Researcher: How can a nanobody cover a mostly helical surface where leucines and isoleucines sit among charged side chains, burying the greasy parts without stranding the charges? That is the problem posed by this HTH arsR-type domain-containing protein.

The target sequence is: MSSPIIKLSELLTCMSQPARIQILLGIGTQEACVCHLEAALGMSQASISQHLMILRKSNLVVTRRDGRHIFYSLGKPALLDVYKLVAITYGIDLNGLENLTFTPIPDCPCPQCNIEADQK

The starting nanobody is: QVQLVQSGGGLVQAGGSLRLSCAASVRDIRDFSMGWYRQAPGKQRELVADILSSGLKVYADSGKGRFTISRDNAKNTVYLQMNRLKPEDTAVYYCHALRFGPNFISAWGQGTQVTVSS

The two are predicted to dock like this:
């Protein structure tokens, strides 16, 4: 359990699942709540919540509570560099990742979706 | 809306050096993976170098050992130092900025011509 190979394997295995890749890239260097991730990724809230629990247990994401809302962020944002490095090395076209572009949800109370209220 | 303003480039003899600059209209360039790409006439755009958000640097084989990417966080600017230039380095060079997250960004600079004469 304590071998460096086993530790690396467990981390990489956690990071490699397609839904968890999408969630980590969807969070990026900012914060996201489950409703943002649902809207951005087209996954059910139940599925996103299950993956976030796994990611949190592995310390890949951390939480911040703001009232009734939980916001997720990456524990170590440098993690994203692993995905970028793989993409660069193996010629994976990052233009396809523009489909992860998040559009603000008008009725969502999250700060990222409610920019106009925060600016006043 | 990220704007990337490139400077540098021009005509240089083989064996010479040039430094390209790319200033980003961002709050913190460390949130971005910043890269340099090039495109010669009739060819596909190809990676030259990238400096990842963490500061890790990646180089394509074509410029490895001759090109150096660097970043000035205070000026939100990335640089490409190109030494021992060859005619085959002749291309339009583009700066690229990538940020993941709920506000995904993929932005390109306007391009700058580099011409290396023999």

Modeller: All structures and outcomes here are computed, so each verdict reflects a predicted interface rather than an experiment. Numbering runs sequentially along each chain, not by an antibody scheme. At the start, the binder's CDR2 lies against the target helix bearing Asp81 and Lys84, while CDR3 reaches target Leu25, Leu94 and Glu98. Each variant is compared with the parent, the best design so far.

Researcher: Binder Ser106, in CDR3, rests against target Glu98. What does Ser106Val do?

Modeller: It is predicted to boost binding and becomes the parent. Valine touches target Asn95 as well as Glu98, and binder Phe104 trades target Thr101 for Leu25, Gly26 and Leu100. The benefit may depend on how this particular loop settles.

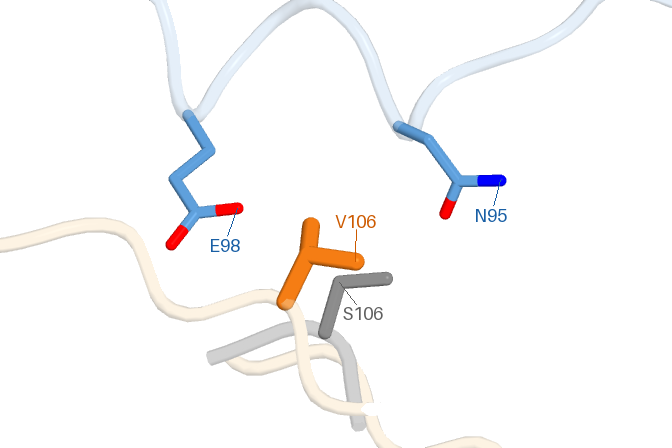
Ser106Val beside target Asn95 and Glu98, with the old side chain gray, the new one orange and target residues blue. Here and below, any dashes link polar atoms that lie close in one sampled model; the text goes by what most predictions agree on, which may be fewer bonds.

Researcher: And Pro102Leu? That CDR3 proline touches target Gln30, His36 and Gln112.

Modeller: Computed binding is essentially unchanged, so proline stays. Leucine makes backbone hydrogen bonds with target Gly26 and Phe102 and reaches Leu37 and Ala40. Losses elsewhere, including binder Phe104's contact with target Leu25, may offset that.

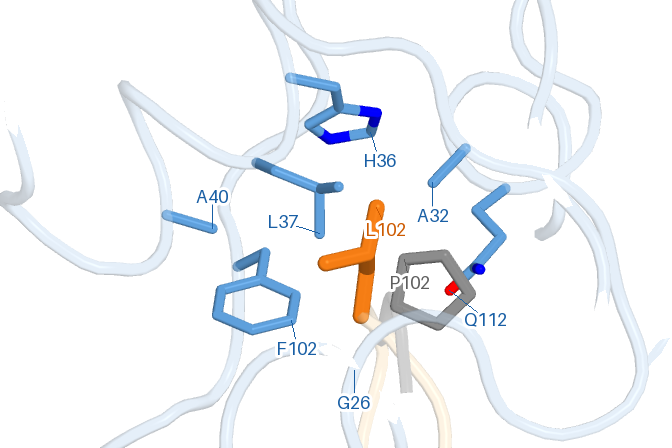
Pro102Leu with target Gly26, His36, Leu37, Ala40 and Phe102.

Researcher: What about Asn103Tyr/Ile105His in CDR3? The asparagine hydrogen-bonds to the backbone of target Gln112, and the isoleucine has no consistent partner.

Modeller: The calculation disfavors it. Tyrosine keeps that bond and adds contact with target Pro104, while histidine finds no lasting partner. Binder Leu98, Phe100 and Phe104 each lose some packing, which may explain the cost, but neither substitution is isolated.

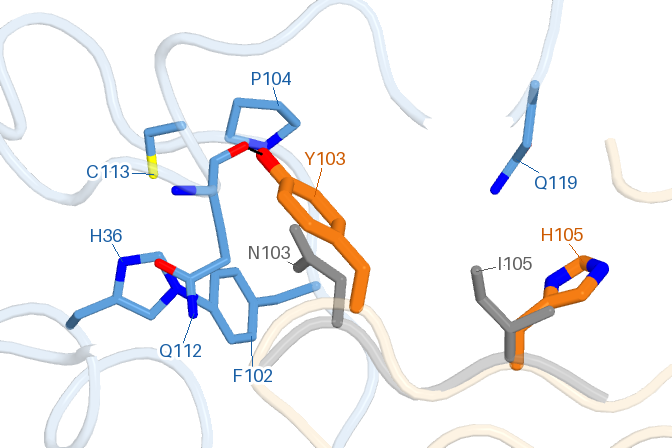
Asn103Tyr/Ile105His with target His36, Pro104 and Gln112.

Researcher: Binder Asp50, in CDR2, forms a salt bridge with target Lys84, and binder Gly101, in CDR3, bonds backbone to backbone with target Leu25. How does Asp50Ser/Gly101Asp/Pro102Met fare?

Modeller: It is far less likely to bind, by the model, and has no reliable placement. Removing lysine's charged partner or crowding the glycine's position could each hurt, but there are no new contacts to check.

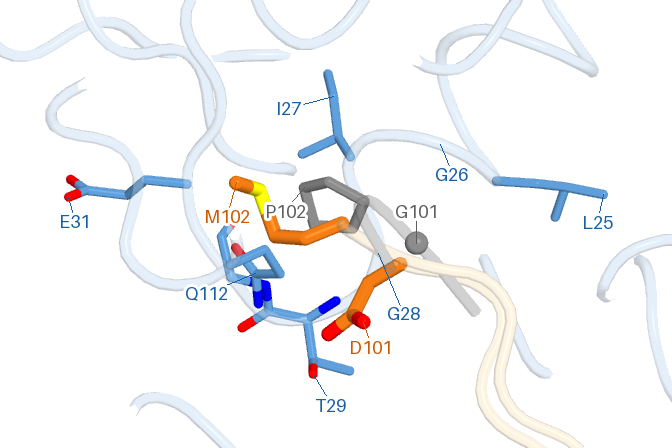
Gly101Asp/Pro102Met laid onto the parent's pose, near target Leu25, Gly26 and Gln30.

Researcher: Phe100Arg/Gly101Ser replaces that glycine and the neighboring ring, which sits among target Leu25, Leu80, Leu94 and Leu97. What follows?

Modeller: Computed binding goes down sharply, with no trustworthy pose. A charged arginine seems poorly suited to a leucine pocket, though the serine may contribute too.

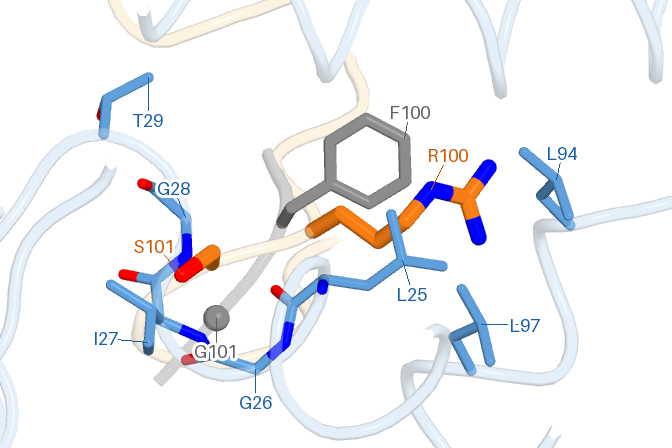
Phe100Arg/Gly101Ser laid onto the parent's pose, near target Leu25, Leu94 and Leu97.

Researcher: And Arg27Lys/Val58Ala/Gly101Ala? The CDR1 arginine only grazes target Ala117 and Asp118, and the CDR2 valine brushes target Leu85 and Ile88.

Modeller: This is strongly disfavored by the calculation, and its placement is uncertain. Since those two residues are peripheral, I suspect the glycine, where even a methyl group might disturb the backbone's approach to target Leu25. The combination cannot prove it.

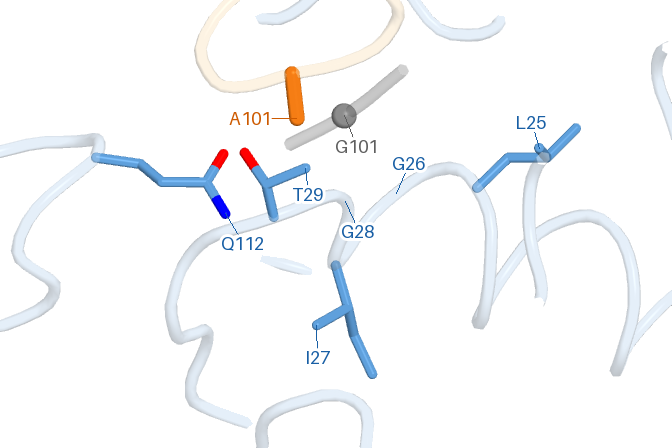
Gly101Ala with target Leu25, Gly26, Ile27 and Gly28.

Researcher: Asp50Met/Ser54Asn/Leu98Asn changes the salt-bridging aspartate, a CDR2 serine hydrogen-bonded to target Asp81, and a CDR3 leucine against target Lys84 and Leu94. What happens?

Modeller: It is predicted to diminish binding greatly, and no dependable pose emerges. Losing a charge pair while making a hydrophobic contact polar plausibly mismatches both spots, though the effects cannot be separated.

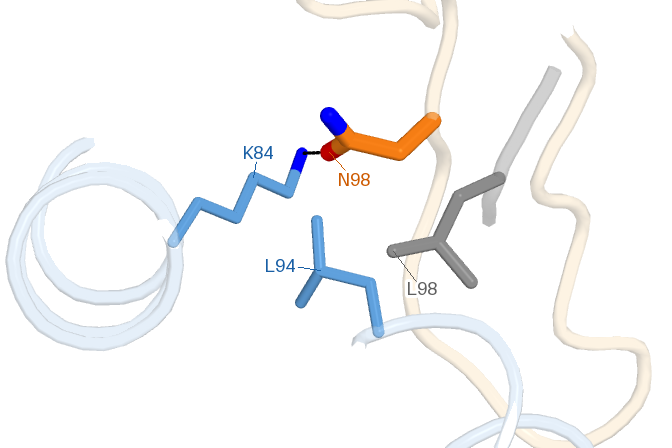
Leu98Asn with target Lys84 and Leu94.

Researcher: Binder Val106 lies against target Asn95 and Glu98. What about Val106Arg?

Modeller: Computed binding goes down, so valine stays. Arginine gains a salt bridge with target Glu98 and a hydrogen bond to Asn95, but binder His96 loses its own bond to that asparagine, and binder Leu98 leaves target Leu94. The new pairing apparently fails to repay the disruption.

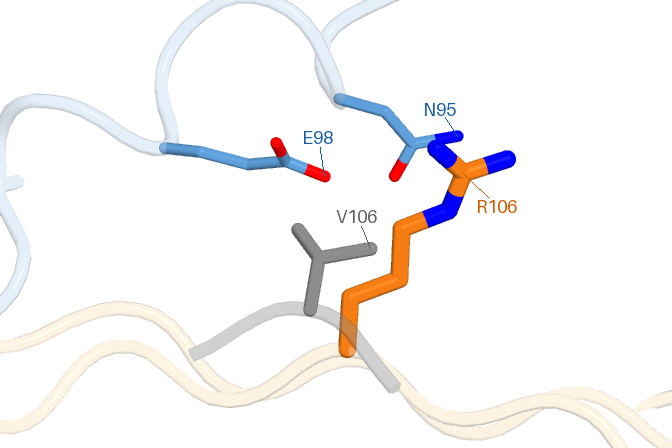
Val106Arg with target Asn95 and Glu98.

Researcher: And Asp31Thr/Leu98Trp? The CDR1 aspartate hydrogen-bonds to target Thr29, near the like charge of target Asp118, and the leucine touches target Lys84 and Leu94.

Modeller: By the model, binding is far less likely. Threonine only skims target Thr29, and tryptophan keeps leucine's partners while other CDR3 contacts slip. The lost hydrogen bond, the extra bulk or both could be responsible.

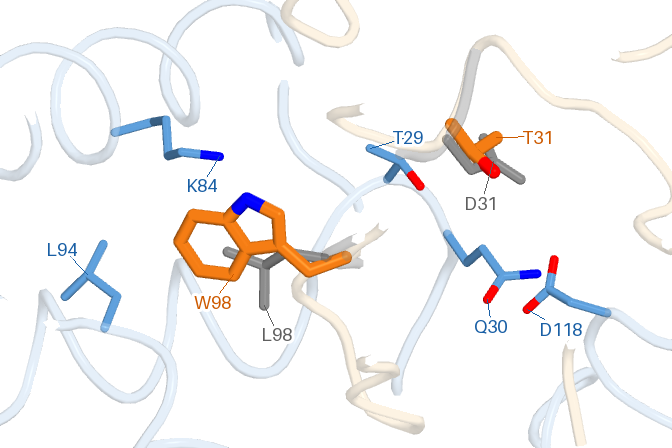
Asp31Thr/Leu98Trp with target Thr29, Lys84, Leu94 and Asp118.

Researcher: In Phe32Tyr/Ser53Met, the CDR1 phenylalanine has no stable target contact, and the CDR2 serine hardly reaches target Thr29 and Asp81. How does it compare?

Modeller: The calculation favors it, and both substitutions carry forward. Methionine lies against target Leu80 and Asp81, with a backbone hydrogen bond to the latter, while tyrosine stays out of steady contact. The longer hydrophobic side chain may fill spare space, although an indirect effect of tyrosine remains possible.

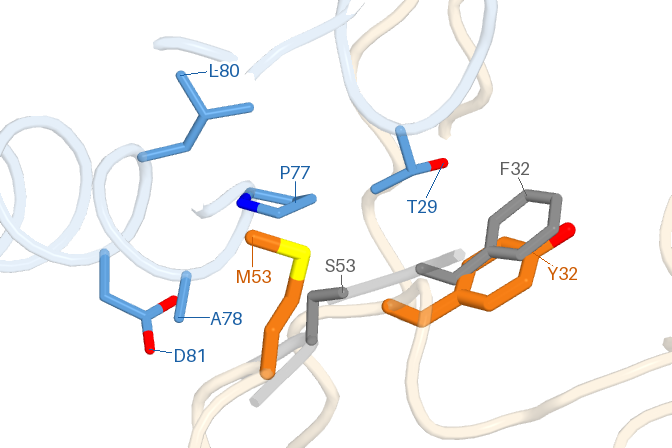
Phe32Tyr/Ser53Met with target Thr29, Pro77, Leu80 and Asp81.

Researcher: What of Asp28Ser/Ser54Thr/Pro102Leu? The CDR1 aspartate has no regular partner, the serine bonds to target Asp81, and the proline touches target Ile27, Gln30, His36 and Gln112.

Modeller: Computed binding goes up, making this the parent. Threonine keeps the bonds to target Asp81 and adds contact with Ala78. Leucine bonds through its backbone to target Gly26 and Phe102 and touches His36 and Ala40. The added packing may help, but leucine alone makes no difference in the earlier parent, so the credit belongs to the combination.

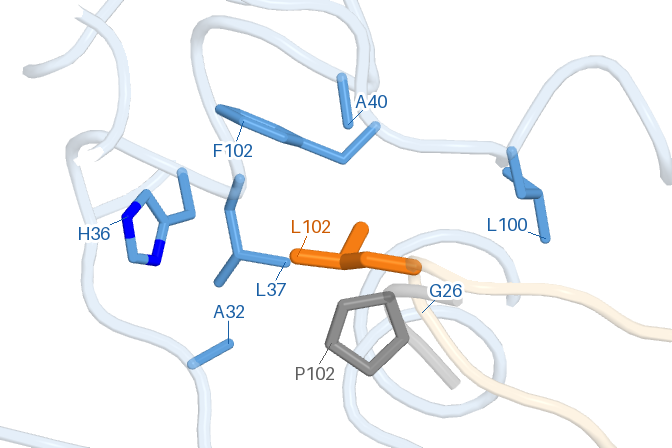
Pro102Leu with target Gly26, His36, Ala40 and Phe102.

Researcher: And Leu52Glu/Leu102Phe/Val106Ile? Besides the new leucine, it changes a CDR2 leucine lying across target Asp81 and Lys84, and the valine against target Asn95.

Modeller: It is heavily disfavored by the calculation. Phenylalanine keeps the backbone bonds and isoleucine still touches target Asn95, but glutamate brings negative charge beside target Asp81. Repulsion is a likely cause, though not an isolated one.

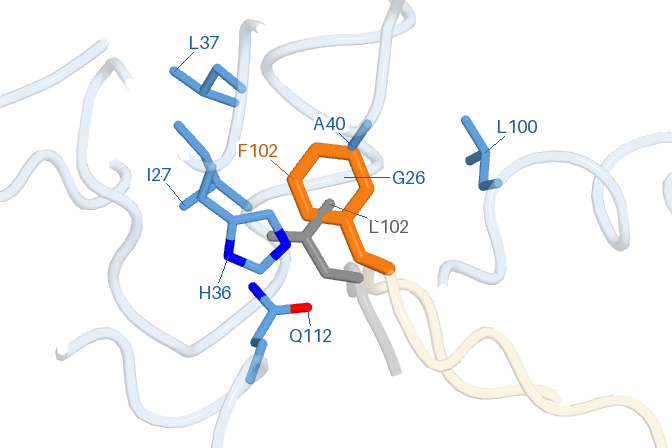
Leu102Phe with target Gly26, His36, Leu37 and Ala40.

Researcher: Val106Ser restores the original residue where valine touches target Asn95. What does that do?

Modeller: Predicted binding holds about level, and the parent keeps valine. Serine hydrogen-bonds to target Asn95 while binder His96 loses its bond there. Valine's earlier advantage therefore seems to depend on the surrounding sequence.

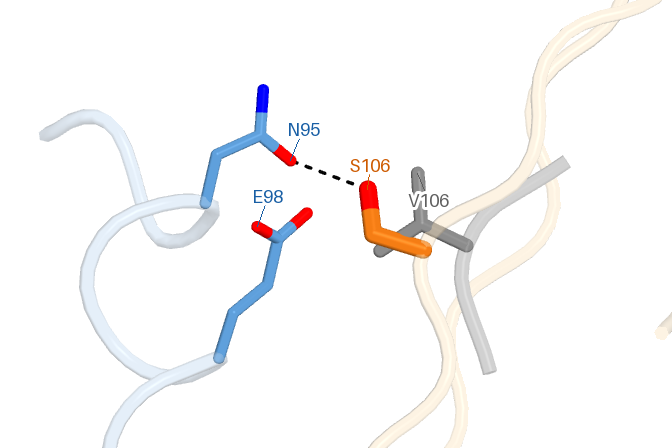
Val106Ser with target Asn95 and Glu98.

Researcher: What about Leu52Pro alone, replacing the leucine over target Asp81 and Lys84?

Modeller: Computed binding falls steeply. Proline touches target Asp81 but no longer Lys84. Leucine probably supplies useful cover for the lysine's hydrocarbon stem, and proline may also distort CDR2.

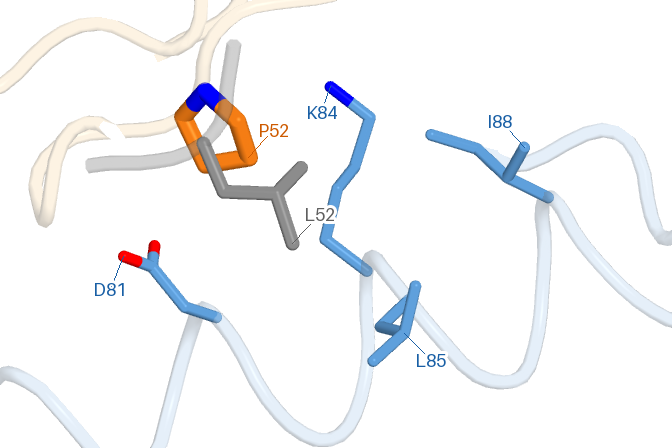
Leu52Pro with target Asp81, Lys84, Leu85 and Ile88.

Researcher: And Leu98Ala/Gly101Arg/Phe104Gln? Here the leucine only brushes target Lys84, Leu94 and Asn95, the glycine bonds to target Leu25, and the ring rests on target Leu97 and Glu98.

Modeller: The model finds it much less likely to bind and cannot place it reliably. Stripping hydrophobic side chains while putting arginine at the glycine's position could undermine CDR3 in several ways.

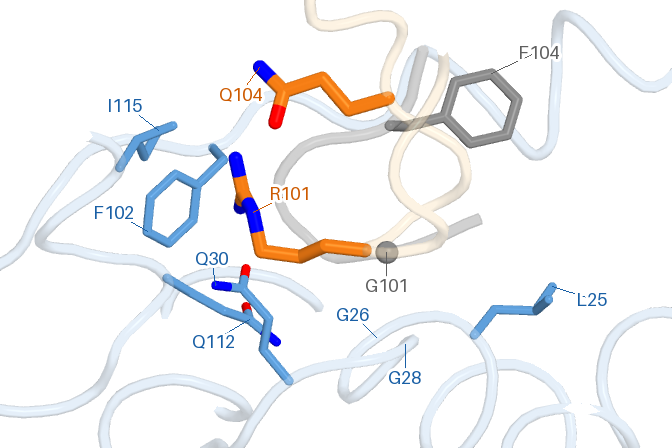
Gly101Arg/Phe104Gln with target Leu25, Gly26, Phe102 and Gln112.

Researcher: How does Gly101Pro fare, changing only the residue bonded to target Leu25?

Modeller: It is predicted to diminish binding severely. Proline touches target Gly26, Ile27, Gly28 and Gln112, but the bond to Leu25 disappears, as does binder Leu102's bond to target Gly26. Proline lacks a backbone NH to donate. Together with the other variants here, this suggests a close backbone fit best served by glycine.

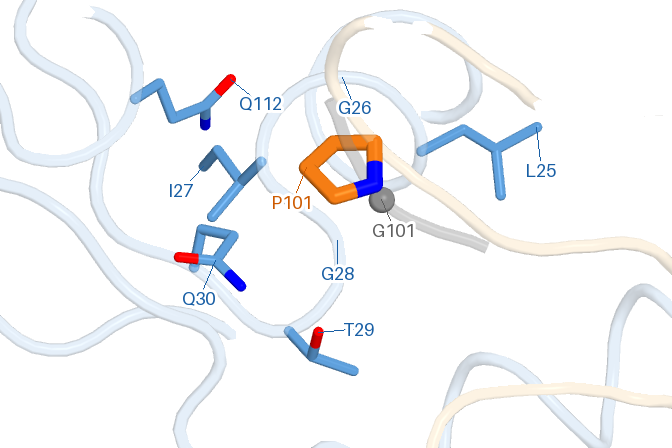
Gly101Pro with target Leu25, Gly26, Ile27 and Gly28.

Researcher: What about Leu56Ile/Phe100Trp? The CDR2 leucine grazes target Leu85, and the phenylalanine sits against target Leu25, Leu80, Lys84 and Leu94.

Modeller: The calculation shows no real preference, so the parent stands. Isoleucine has no persistent contact, while tryptophan keeps the ring's partners and adds target Leu97. The pocket appears to accept a larger aromatic without an evident gain.

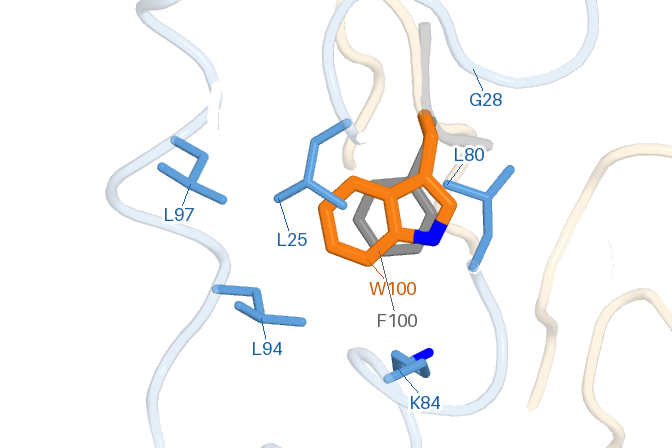
Phe100Trp with target Leu25, Leu80, Lys84, Leu94 and Leu97.

Researcher: And Asp50Ser/Arg99Pro/Leu102Gln? The aspartate pairs with target Lys84, the CDR3 arginine scarcely meets target Gln30, and the leucine lies against target Gly26, His36 and Ala40.

Modeller: Computed binding drops a long way, leaving no credible pose. A lost salt bridge, a constrained loop and reduced hydrophobic contact are all possible causes.

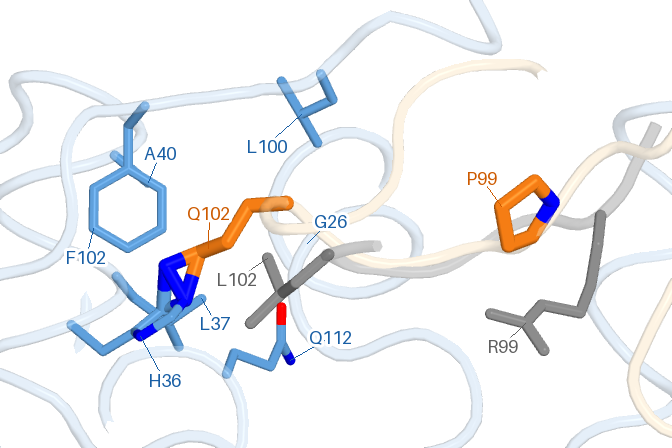
Arg99Pro/Leu102Gln with target Gly26, His36, Leu37 and Ala40.

Researcher: Which design comes out best overall?

Modeller: The one carrying Asp28Ser/Phe32Tyr/Ser53Met/Ser54Thr/Pro102Leu/Ser106Val. By the model, it is far more likely to bind than the start, and its interface is confidently predicted.

Its sequence is: QVQLVQSGGGLVQAGGSLRLSCAASVRSIRDYSMGWYRQAPGKQRELVADILMTGLKVYADSGKGRFTISRDNAKNTVYLQMNRLKPEDTAVYYCHALRFGLNFIVAWGQGTQVTVSS

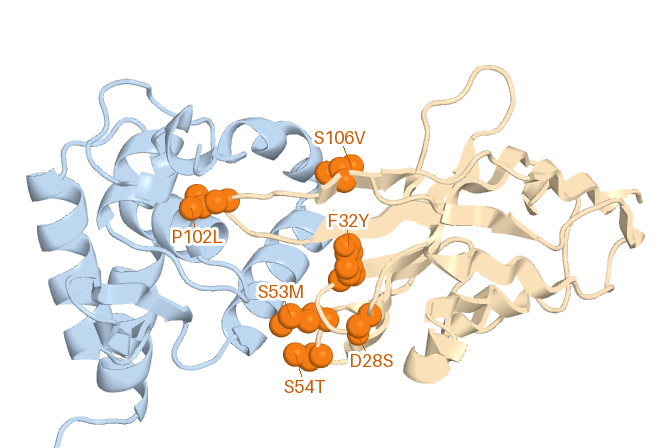
The final complex, with the target pale blue, the binder pale orange and side chains that differ from the start as orange spheres.

Researcher: So what does this target want from a binder?

Modeller: In CDR2, the predictions favor an acidic Asp50 paired with target Lys84, a hydrophobic Leu52 lying over that lysine, and a small hydroxyl side chain at binder position 54 for target Asp81. Binder Met53 adds packing against target Pro77 and Leu80, though its contribution is not isolated.

In CDR3, they favor phenylalanine or tryptophan at position 100 for the target's leucine pocket, and glycine at 101 for a close backbone bond to target Leu25. Binder Leu102 extends that backbone pairing, and binder Phe104 covers target Leu97. Binder position 106 accepts valine or serine better than arginine.

The predictions argue most directly against proline at binder positions 52 and 101. Combined variants also caution against any other replacement of binder Gly101, removing binder Asp50 or Leu98, placing an acid beside target Asp81, and putting charge in the leucine pocket. Extra contacts alone do not reliably raise computed binding, especially when they displace existing ones.